A binder for this site on bacterial adenylyl-sulfate kinase faces a mixed surface. Nonpolar side chains on the target's helices lie beside charged groups and exposed backbone, and covering the former risks stripping water from the latter. All structures and binding outcomes here were computed, and none was tested by experiment.

Target sequence: MENGKLDRGFTLWFTGLSGAGKTTIAEIVEKELRRRIGSVEVLDGDIVRTNLSKGLGFSREDRDTNVLRIGFVANILTRNGVGVIVSAISPFKEVRDQVRHQIGEDFVEIFVDAPVEVCAERDVKGLYKKAYSGEIPQFTGVSDPYEPPTAPELHIKTNQEEPRESAARVVALLEEKGYLEPVEELNRA

Starting minibinder, 65 residues: LEETRRRLIAVFEKAFPPKAAKDMVDNLMLAFKTRGGKDGERGFQDTKRELEPFIKDVKEENAAQ

Predicted structure:
Amino acid sequence: MENGKLDRGFTLWFTGLSGAGKTTIAEIVEKELRRRIGSVEVLDGDIVRTNLSKGLGFSREDRDTNVLRIGFVANILTRNGVGVIVSAISPFKEVRDQVRHQIGEDFVEIFVDAPVEVCAERDVKGLYKKAYSGEIPQFTGVSDPYEPPTAPELHIKTNQEEPRESAARVVALLEEKGYLEPVEELNRA
Amino acid sequence: LEETRRRLIAVFEKAFPPKAAKDMVDNLMLAFKTRGGKDGERGFQDTKRELEPFIKDVKEENAAQ
Repeated sequence: MENGKLDRGFTLWFTGLSGAGKTTIAEIVEKELRRRIGSVEVLDGDIVRTNLSKGLGFSREDRDTNVLRIGFVANILTRNGVGVIVSAISPFKEVRDQVRHQIGEDFVEIFVDAPVEVCAERDVKGLYKKAYSGEIPQFTGVSDPYEPPTAPELHIKTNQEEPRESAARVVALLEEKGYLEPVEELNRA
Repeated sequence: LEETRRRLIAVFEKAFPPKAAKDMVDNLMLAFKTRGGKDGERGFQDTKRELEPFIKDVKEENAAQ
């Protein structure tokens, strides 16, 4: 093991609705992790769909295929000591749990939770307007379901906390699980 | 490990754009280098062994659509 970082990989899997705050929190966490460990990879759902999952649509089958492909890549990276951050709606619980089973103990599920009404009000990309008008069919939380995790390692309610506070909770969880040395405790001691 | 890097990039490029493939491999190579020695070489062999069939299946599935 090297000073200030451990030789284990992990998968931080951020799940939740579009507009819930997944990407905002994940970006803060990524910045912190890159300061503490040598190998960090981000698998963003939008980026994956323009690369690995190009051509997949939004049927349940295609959404599940996308999640399984992300999980496979994440598993390879994790087993090789890379800290992996996944930011994807990943709406269906069964397939998230399949990925959890495949990755095992190093799978860390972060439920980024905000009511759909709050997400629609935020509507940073204008997608909720288009989904409610019918311009975009098969939109999770509007015309398609989202199935919350029942046992996430961390449940973040983004209408009740600031993004930096939420990111600090994620980092603290990684410290508690032994993936990072507790730098803030060392600094205060 | 430069030859190892080039071989892994070639595998990833079958399913990812060149920039994304390079970035993923660079992260893997950094992790292998941090471990050093036999663990680095084992990481390469294990990665290649699993990734090649996966990429083949992805390409076949995409072609069937």

## Step 1: R35Q/E50Q

Glutamine replaced binder Arg35 (helix 2), which touched target Asn80 and hydrogen-bonded to the Arg79 backbone, and binder Glu50 (helix 3), which formed a salt bridge with target Arg79. The variant was predicted to bind less strongly than the running best, the starting design. No reliable pose emerged, but losing the charge pair may have contributed.

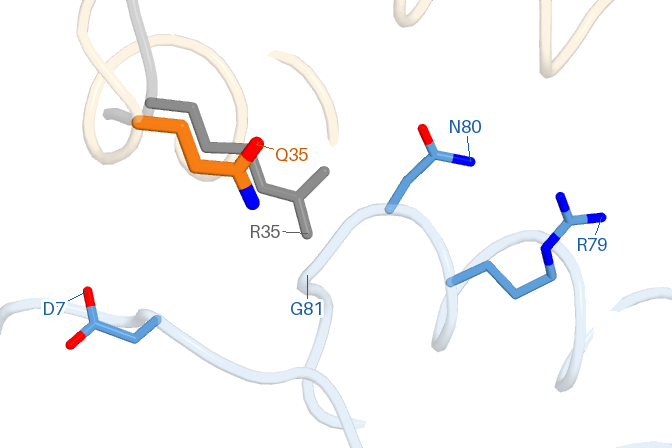
R35Q near target Asp7, Arg79, Asn80 and Gly81, with the old side chain gray, the new one orange and target residues blue. These views use one predicted model apiece and draw its polar contacts as dashes; the text counts only contacts that most of the models share.

## Step 2: T34L/F54E

Binder Thr34 (helix 2) had no stable contact, whereas Phe54 (helix 3) rested against target Leu52, Arg69, Phe72 and Val73. The predicted affinity of T34L/F54E trailed that of the running best. Its placement was uncertain, though burying a carboxylate in this largely nonpolar patch was probably costly.

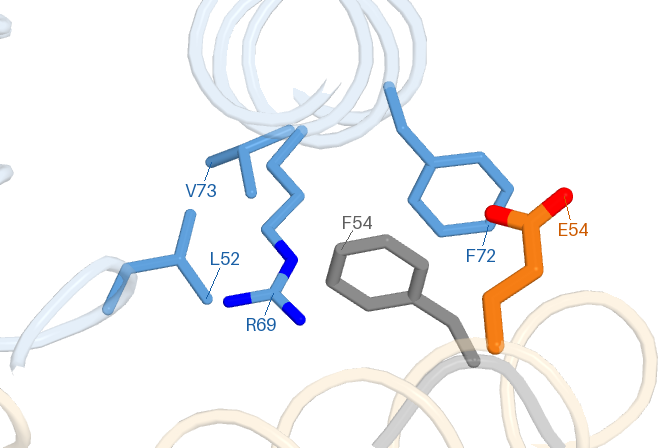
F54E overlaid on the earlier pose, with target Leu52, Arg69, Phe72 and Val73.

## Step 3: E50Y/V58N

Both edits lay in binder helix 3, where Glu50 paired with target Arg79 and Val58 touched target Leu52 and Arg69. Predicted affinity went down. No dependable complex was obtained, and either the missing charge or the polar replacement for valine could have been responsible.

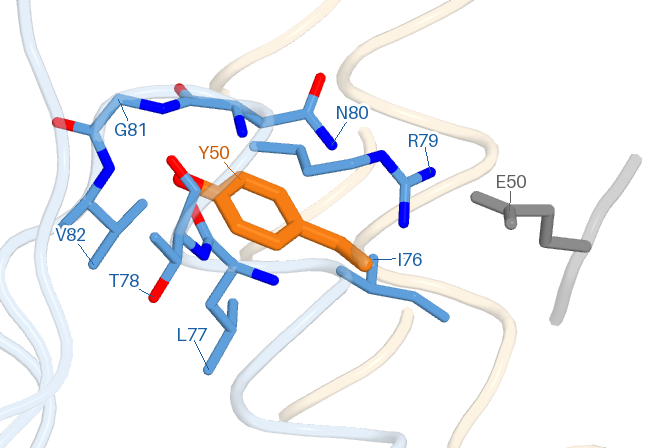
E50Y overlaid on the earlier pose, with target residues Ile76 through Val82.

## Step 4: N27K/R35L

Binder Asn27 (helix 2) hydrogen-bonded to target Ser39, Glu41 and the Val40 backbone, while binder Arg35 reached target Arg79 and Asn80. The binder carrying N27K/R35L underperformed the running best in modelled binding. Its contacts were unresolved, but lysine presumably could not reproduce the bonds of a short amide that both donates and accepts.

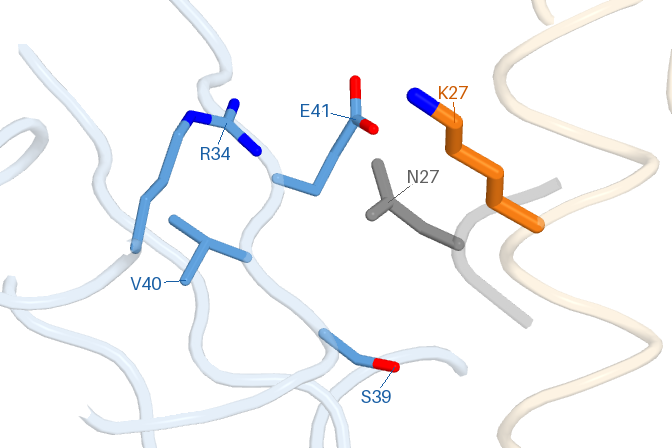
N27K overlaid on the earlier pose, with target Arg34, Ser39, Val40 and Glu41.

## Step 5: L28Y/N62S

Binder Leu28 (helix 2) lay against target Leu77 and Asn80, and binder Asn62 (helix 3) hydrogen-bonded to target Arg69. In the prediction, L28Y/N62S seemed to bind less strongly than the running best. It found no well-defined pose; tyrosine may have been too bulky, or serine too short.

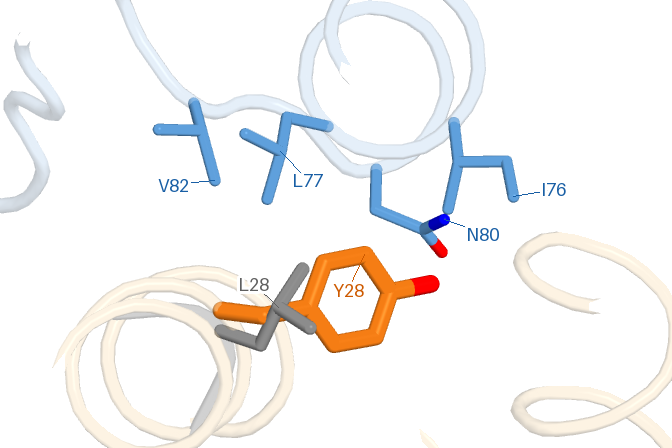
L28Y overlaid on the earlier pose, with target Ile76, Leu77, Asn80 and Val82.

## Step 6: T34R

Arginine replaced binder Thr34, which lacked a consistent target partner. The predicted affinity conferred by T34R exceeded that of the running best, and the edit was carried forward. The arginine only grazed target Lys5 and Gly38, while binder Ala20 gained contact with target Ile47. These small changes did not clearly explain the gain.

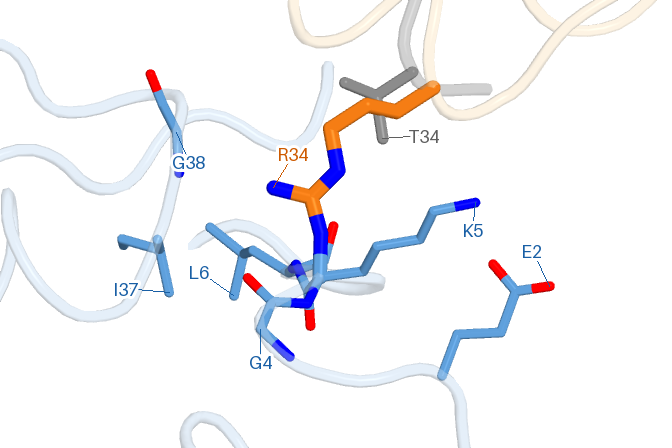
T34R with target Lys5, Leu6, Ile37 and Gly38 among the surrounding residues.

## Step 7: L28W/A31T

In binder helix 2, Leu28 touched target Leu77 and Asn80, and Ala31 lightly brushed target Ser39 and Asn80. With L28W/A31T, predicted affinity fell far below the running best. The variant could not be placed reliably, but enlarging two residues a helical turn apart probably crowded the interface.

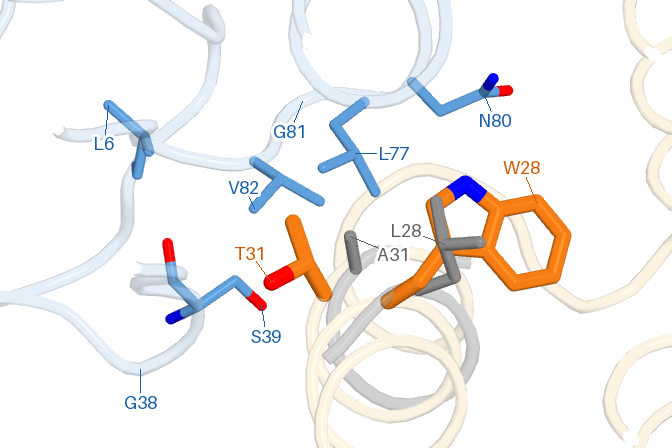
L28W/A31T overlaid on the earlier pose, near target Ser39, Leu77, Asn80 and Val82.

## Step 8: V58R

Binder Val58, which sat against target Leu52 and Arg69, became arginine. This binder underperformed the running best in predicted binding by a wide margin. Although no trustworthy pose resulted, a long cation beside target Arg69 plausibly brought both crowding and repulsion. A preference for a compact nonpolar residue would also fit step 3.

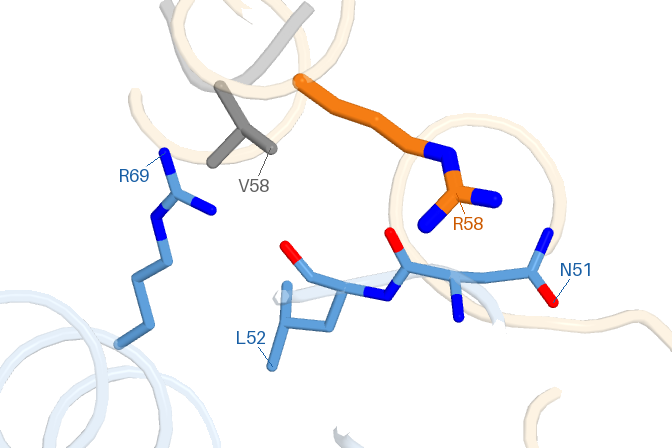
V58R overlaid on the earlier pose, with target Asn51, Leu52 and Arg69.

## Step 9: D23R/T47I

Binder Asp23 (helix 2) made marginal contact with target Glu41, and binder Thr47 (helix 3) hydrogen-bonded to target Asn80. The D23R/T47I variant was predicted to bind far more strongly than the running best, and both edits were kept.

Binder Arg23 formed a salt bridge with target Glu41, and binder Ile47 settled against target Ile76 and Asn80. Binder Phe12, Ala15 and Ala31 gained packing against target Leu77, Leu52 and Gly81, respectively. Binder Ala15 lost its backbone hydrogen bond to target Leu52, and binder Leu28 and Phe54 lost contact with target Asn80 and Val73, respectively. Charge complementarity and added nonpolar burial may both have helped, but their shares could not be separated.

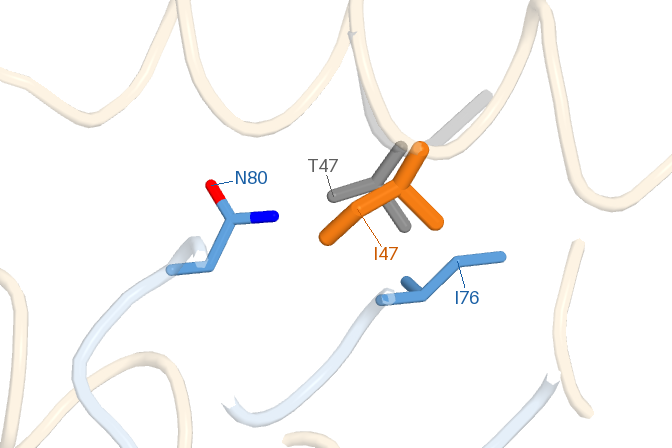
T47I with target Ile76 and Asn80.

## Step 10: E50D/D57R

In binder helix 3, Glu50 now touched target Ile76 as well as pairing with target Arg79, while Asp57 had no lasting contact. The computed affinity of E50D/D57R exceeded that of the running best, and both edits were retained.

Binder Asp50 kept the salt bridge and met target Phe72, which binder Arg57 only skimmed. Binder Arg35 gained packing against target Asp7, while binder Arg49 came near target Arg79, a potentially repulsive approach. The shorter acid may have fitted better, although neither edit was tested alone.

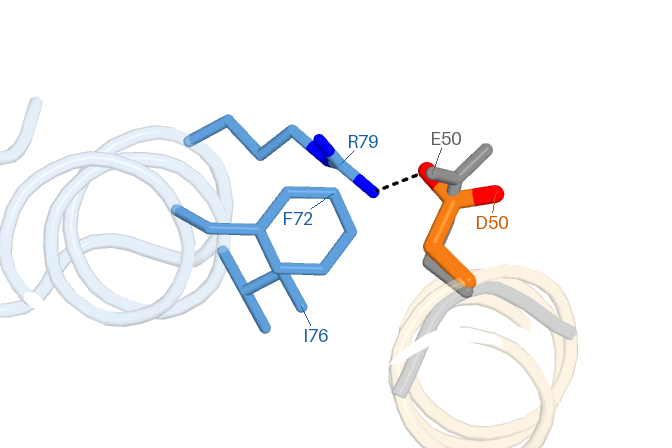
E50D with target Phe72, Ile76 and Arg79.

## Step 11: G37E

Glutamate replaced binder Gly37, a loop residue without a regular target contact. Predicted affinity was about level with the running best, and the edit was not kept. Binder Arg34 gained a hydrogen bond to the target Ile37 backbone, and binder Arg35 touched target Asn80. The glutamate itself found no partner, which probably explained the tolerance.

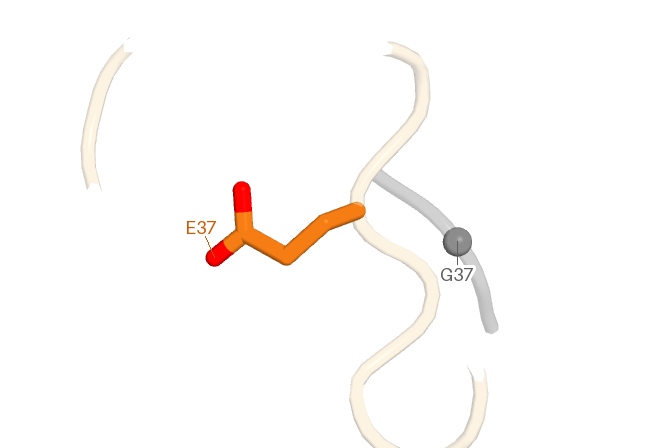
G37E, with no target residue close enough to be drawn.

## Step 12: D46E/E61L

In binder helix 3, Asp46 formed a salt bridge with target Arg79 and a hydrogen bond with target Asn80, while Glu61 paired with target Arg69. The binder carrying D46E/E61L underperformed the running best in modelled binding. Binder Glu46 held neither partner, and binder Leu61 scarcely reached target Arg69. Binder Asp50 also lost target Phe72, although binder Leu28 regained target Asn80. The broken salt bridges were the likely cause; conserving charge at position 46 had not conserved its contacts.

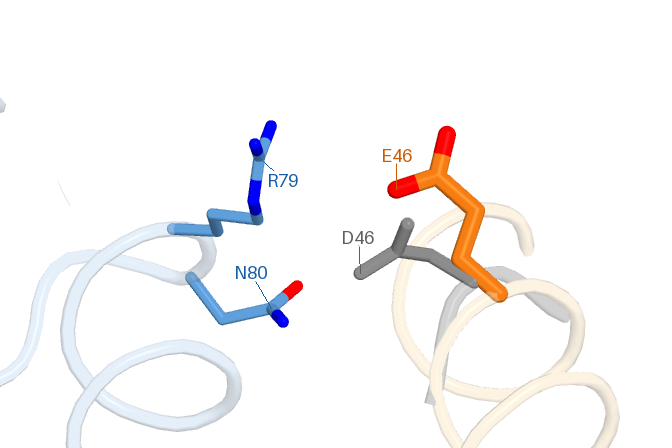
D46E with target Arg79 and Asn80.

## Step 13: F12L/R35F

Binder Phe12 (helix 1) touched target Leu77, and binder Arg35 lay against target Asp7 and hydrogen-bonded to its backbone. The F12L/R35F variant was predicted to bind far less strongly than the running best.

Binder Leu12 made no stable contact, and binder Phe35 touched target Asp7 and Gly81 without the hydrogen bond. Binder Asp46 lost target Arg79 and Asn80, and binder Phe16 lost target Asn51. Together these losses probably outweighed the restored backbone bond between binder Ala15 and target Leu52.

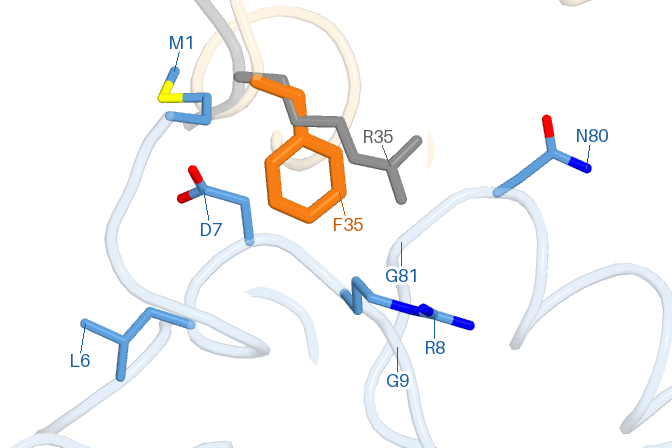
R35F with target Asp7, Arg8, Asn80 and Gly81 among the surrounding residues.

## Step 14: F12L/R35K

Binder Phe12 and Arg35, the partners of target Leu77 and Asp7, became leucine and lysine. The predicted affinity of F12L/R35K trailed that of the running best.

Binder Lys35 touched target Asp7 without bonding to its backbone, and binder positions 12, 15 and 16 behaved as in step 13. Binder Leu30 lost target Ser39, and binder Asp46 lost its salt bridge but kept its hydrogen bond. Since both steps shared F12L, the milder decline suggested that a flexible cation suited position 35 better than an aromatic ring.

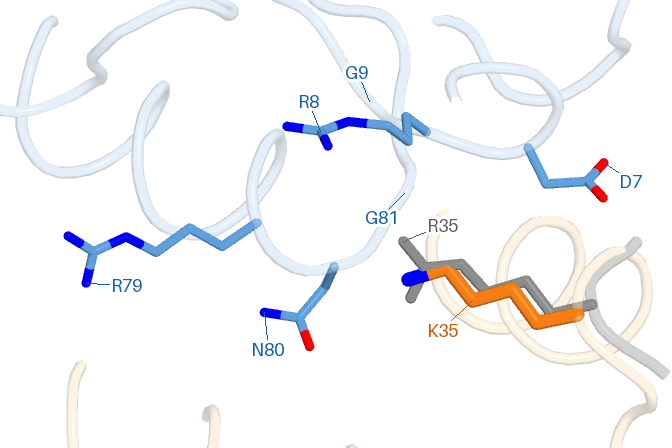
R35K near target Asp7, Arg8, Arg79 and Asn80.

## Step 15: R34L/D46F

Binder Arg34 rested against target Ile37, and binder Asp46 engaged target Arg79 and Asn80. With R34L/D46F, predicted affinity was sharply down from the running best. Binder Leu34 only grazed target Gly38, and binder Phe46 had no persistent partner. Binder Phe12 and Phe16 lost target Leu77 and Asn51, respectively. The missing polar bonds and packing probably outweighed any benefit from binder Leu28 regaining target Asn80 or binder Arg49 leaving target Arg79.

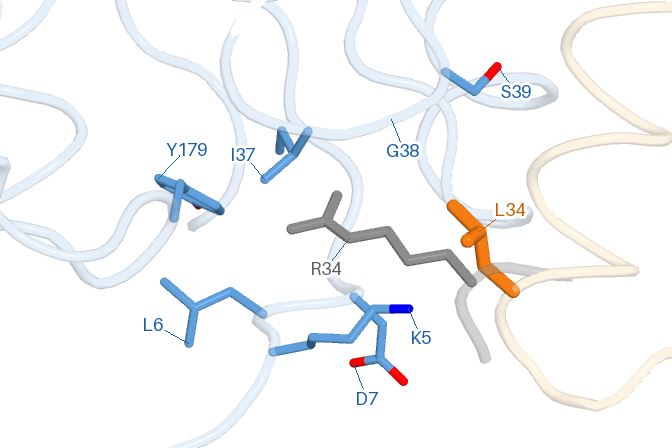
R34L near target Lys5, Ile37, Gly38 and Ser39.

## The resulting design

The overall best came from step 10 and carried D23R/T34R/T47I/E50D/D57R. It had a confidently modelled interface and was predicted to bind far more strongly than the start.

Final sequence: LEETRRRLIAVFEKAFPPKAAKRMVDNLMLAFKRRGGKDGERGFQDIKRDLEPFIKRVKEENAAQ

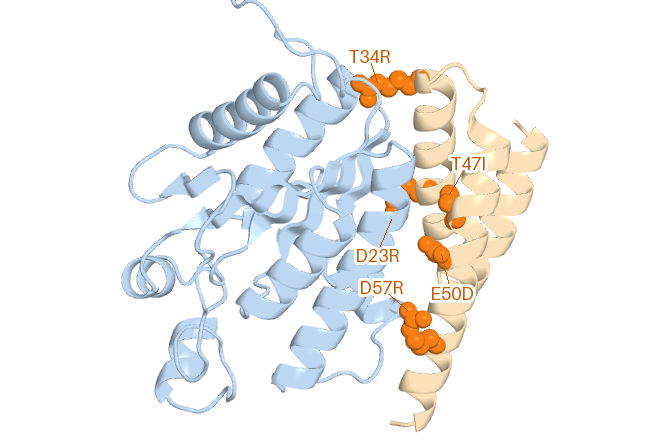
The whole final complex, with the target pale blue, the binder pale orange and side chains that differ from the start as orange spheres.

The predictions favored a nonpolar center over target Leu52, Phe72, Ile76 and Leu77. The binder supplied it with aromatic rings at positions 12, 16 and 54, aliphatic side chains at 28, 47, 51 and 58, and a small neighbor at 31. Around that center they favored matched polar partners: binder Arg23 for target Glu41, short acids at 46 and 50 for target Arg79, and binder Glu61 and Asn62 for target Arg69. Binder Asn27 bonded to the target strand at Ser39 to Glu41, and arginine was the preferred residue at binder positions 34 and 35.

The predictions disfavored charge at binder positions 54 and 58, extra bulk at 28 and 31, and replacements that broke salt bridges or hydrogen bonds at the rim, even when charge was conserved. Because most edits came in pairs, the firmest individual preferences were for arginine over threonine at binder position 34 and valine over arginine at 58.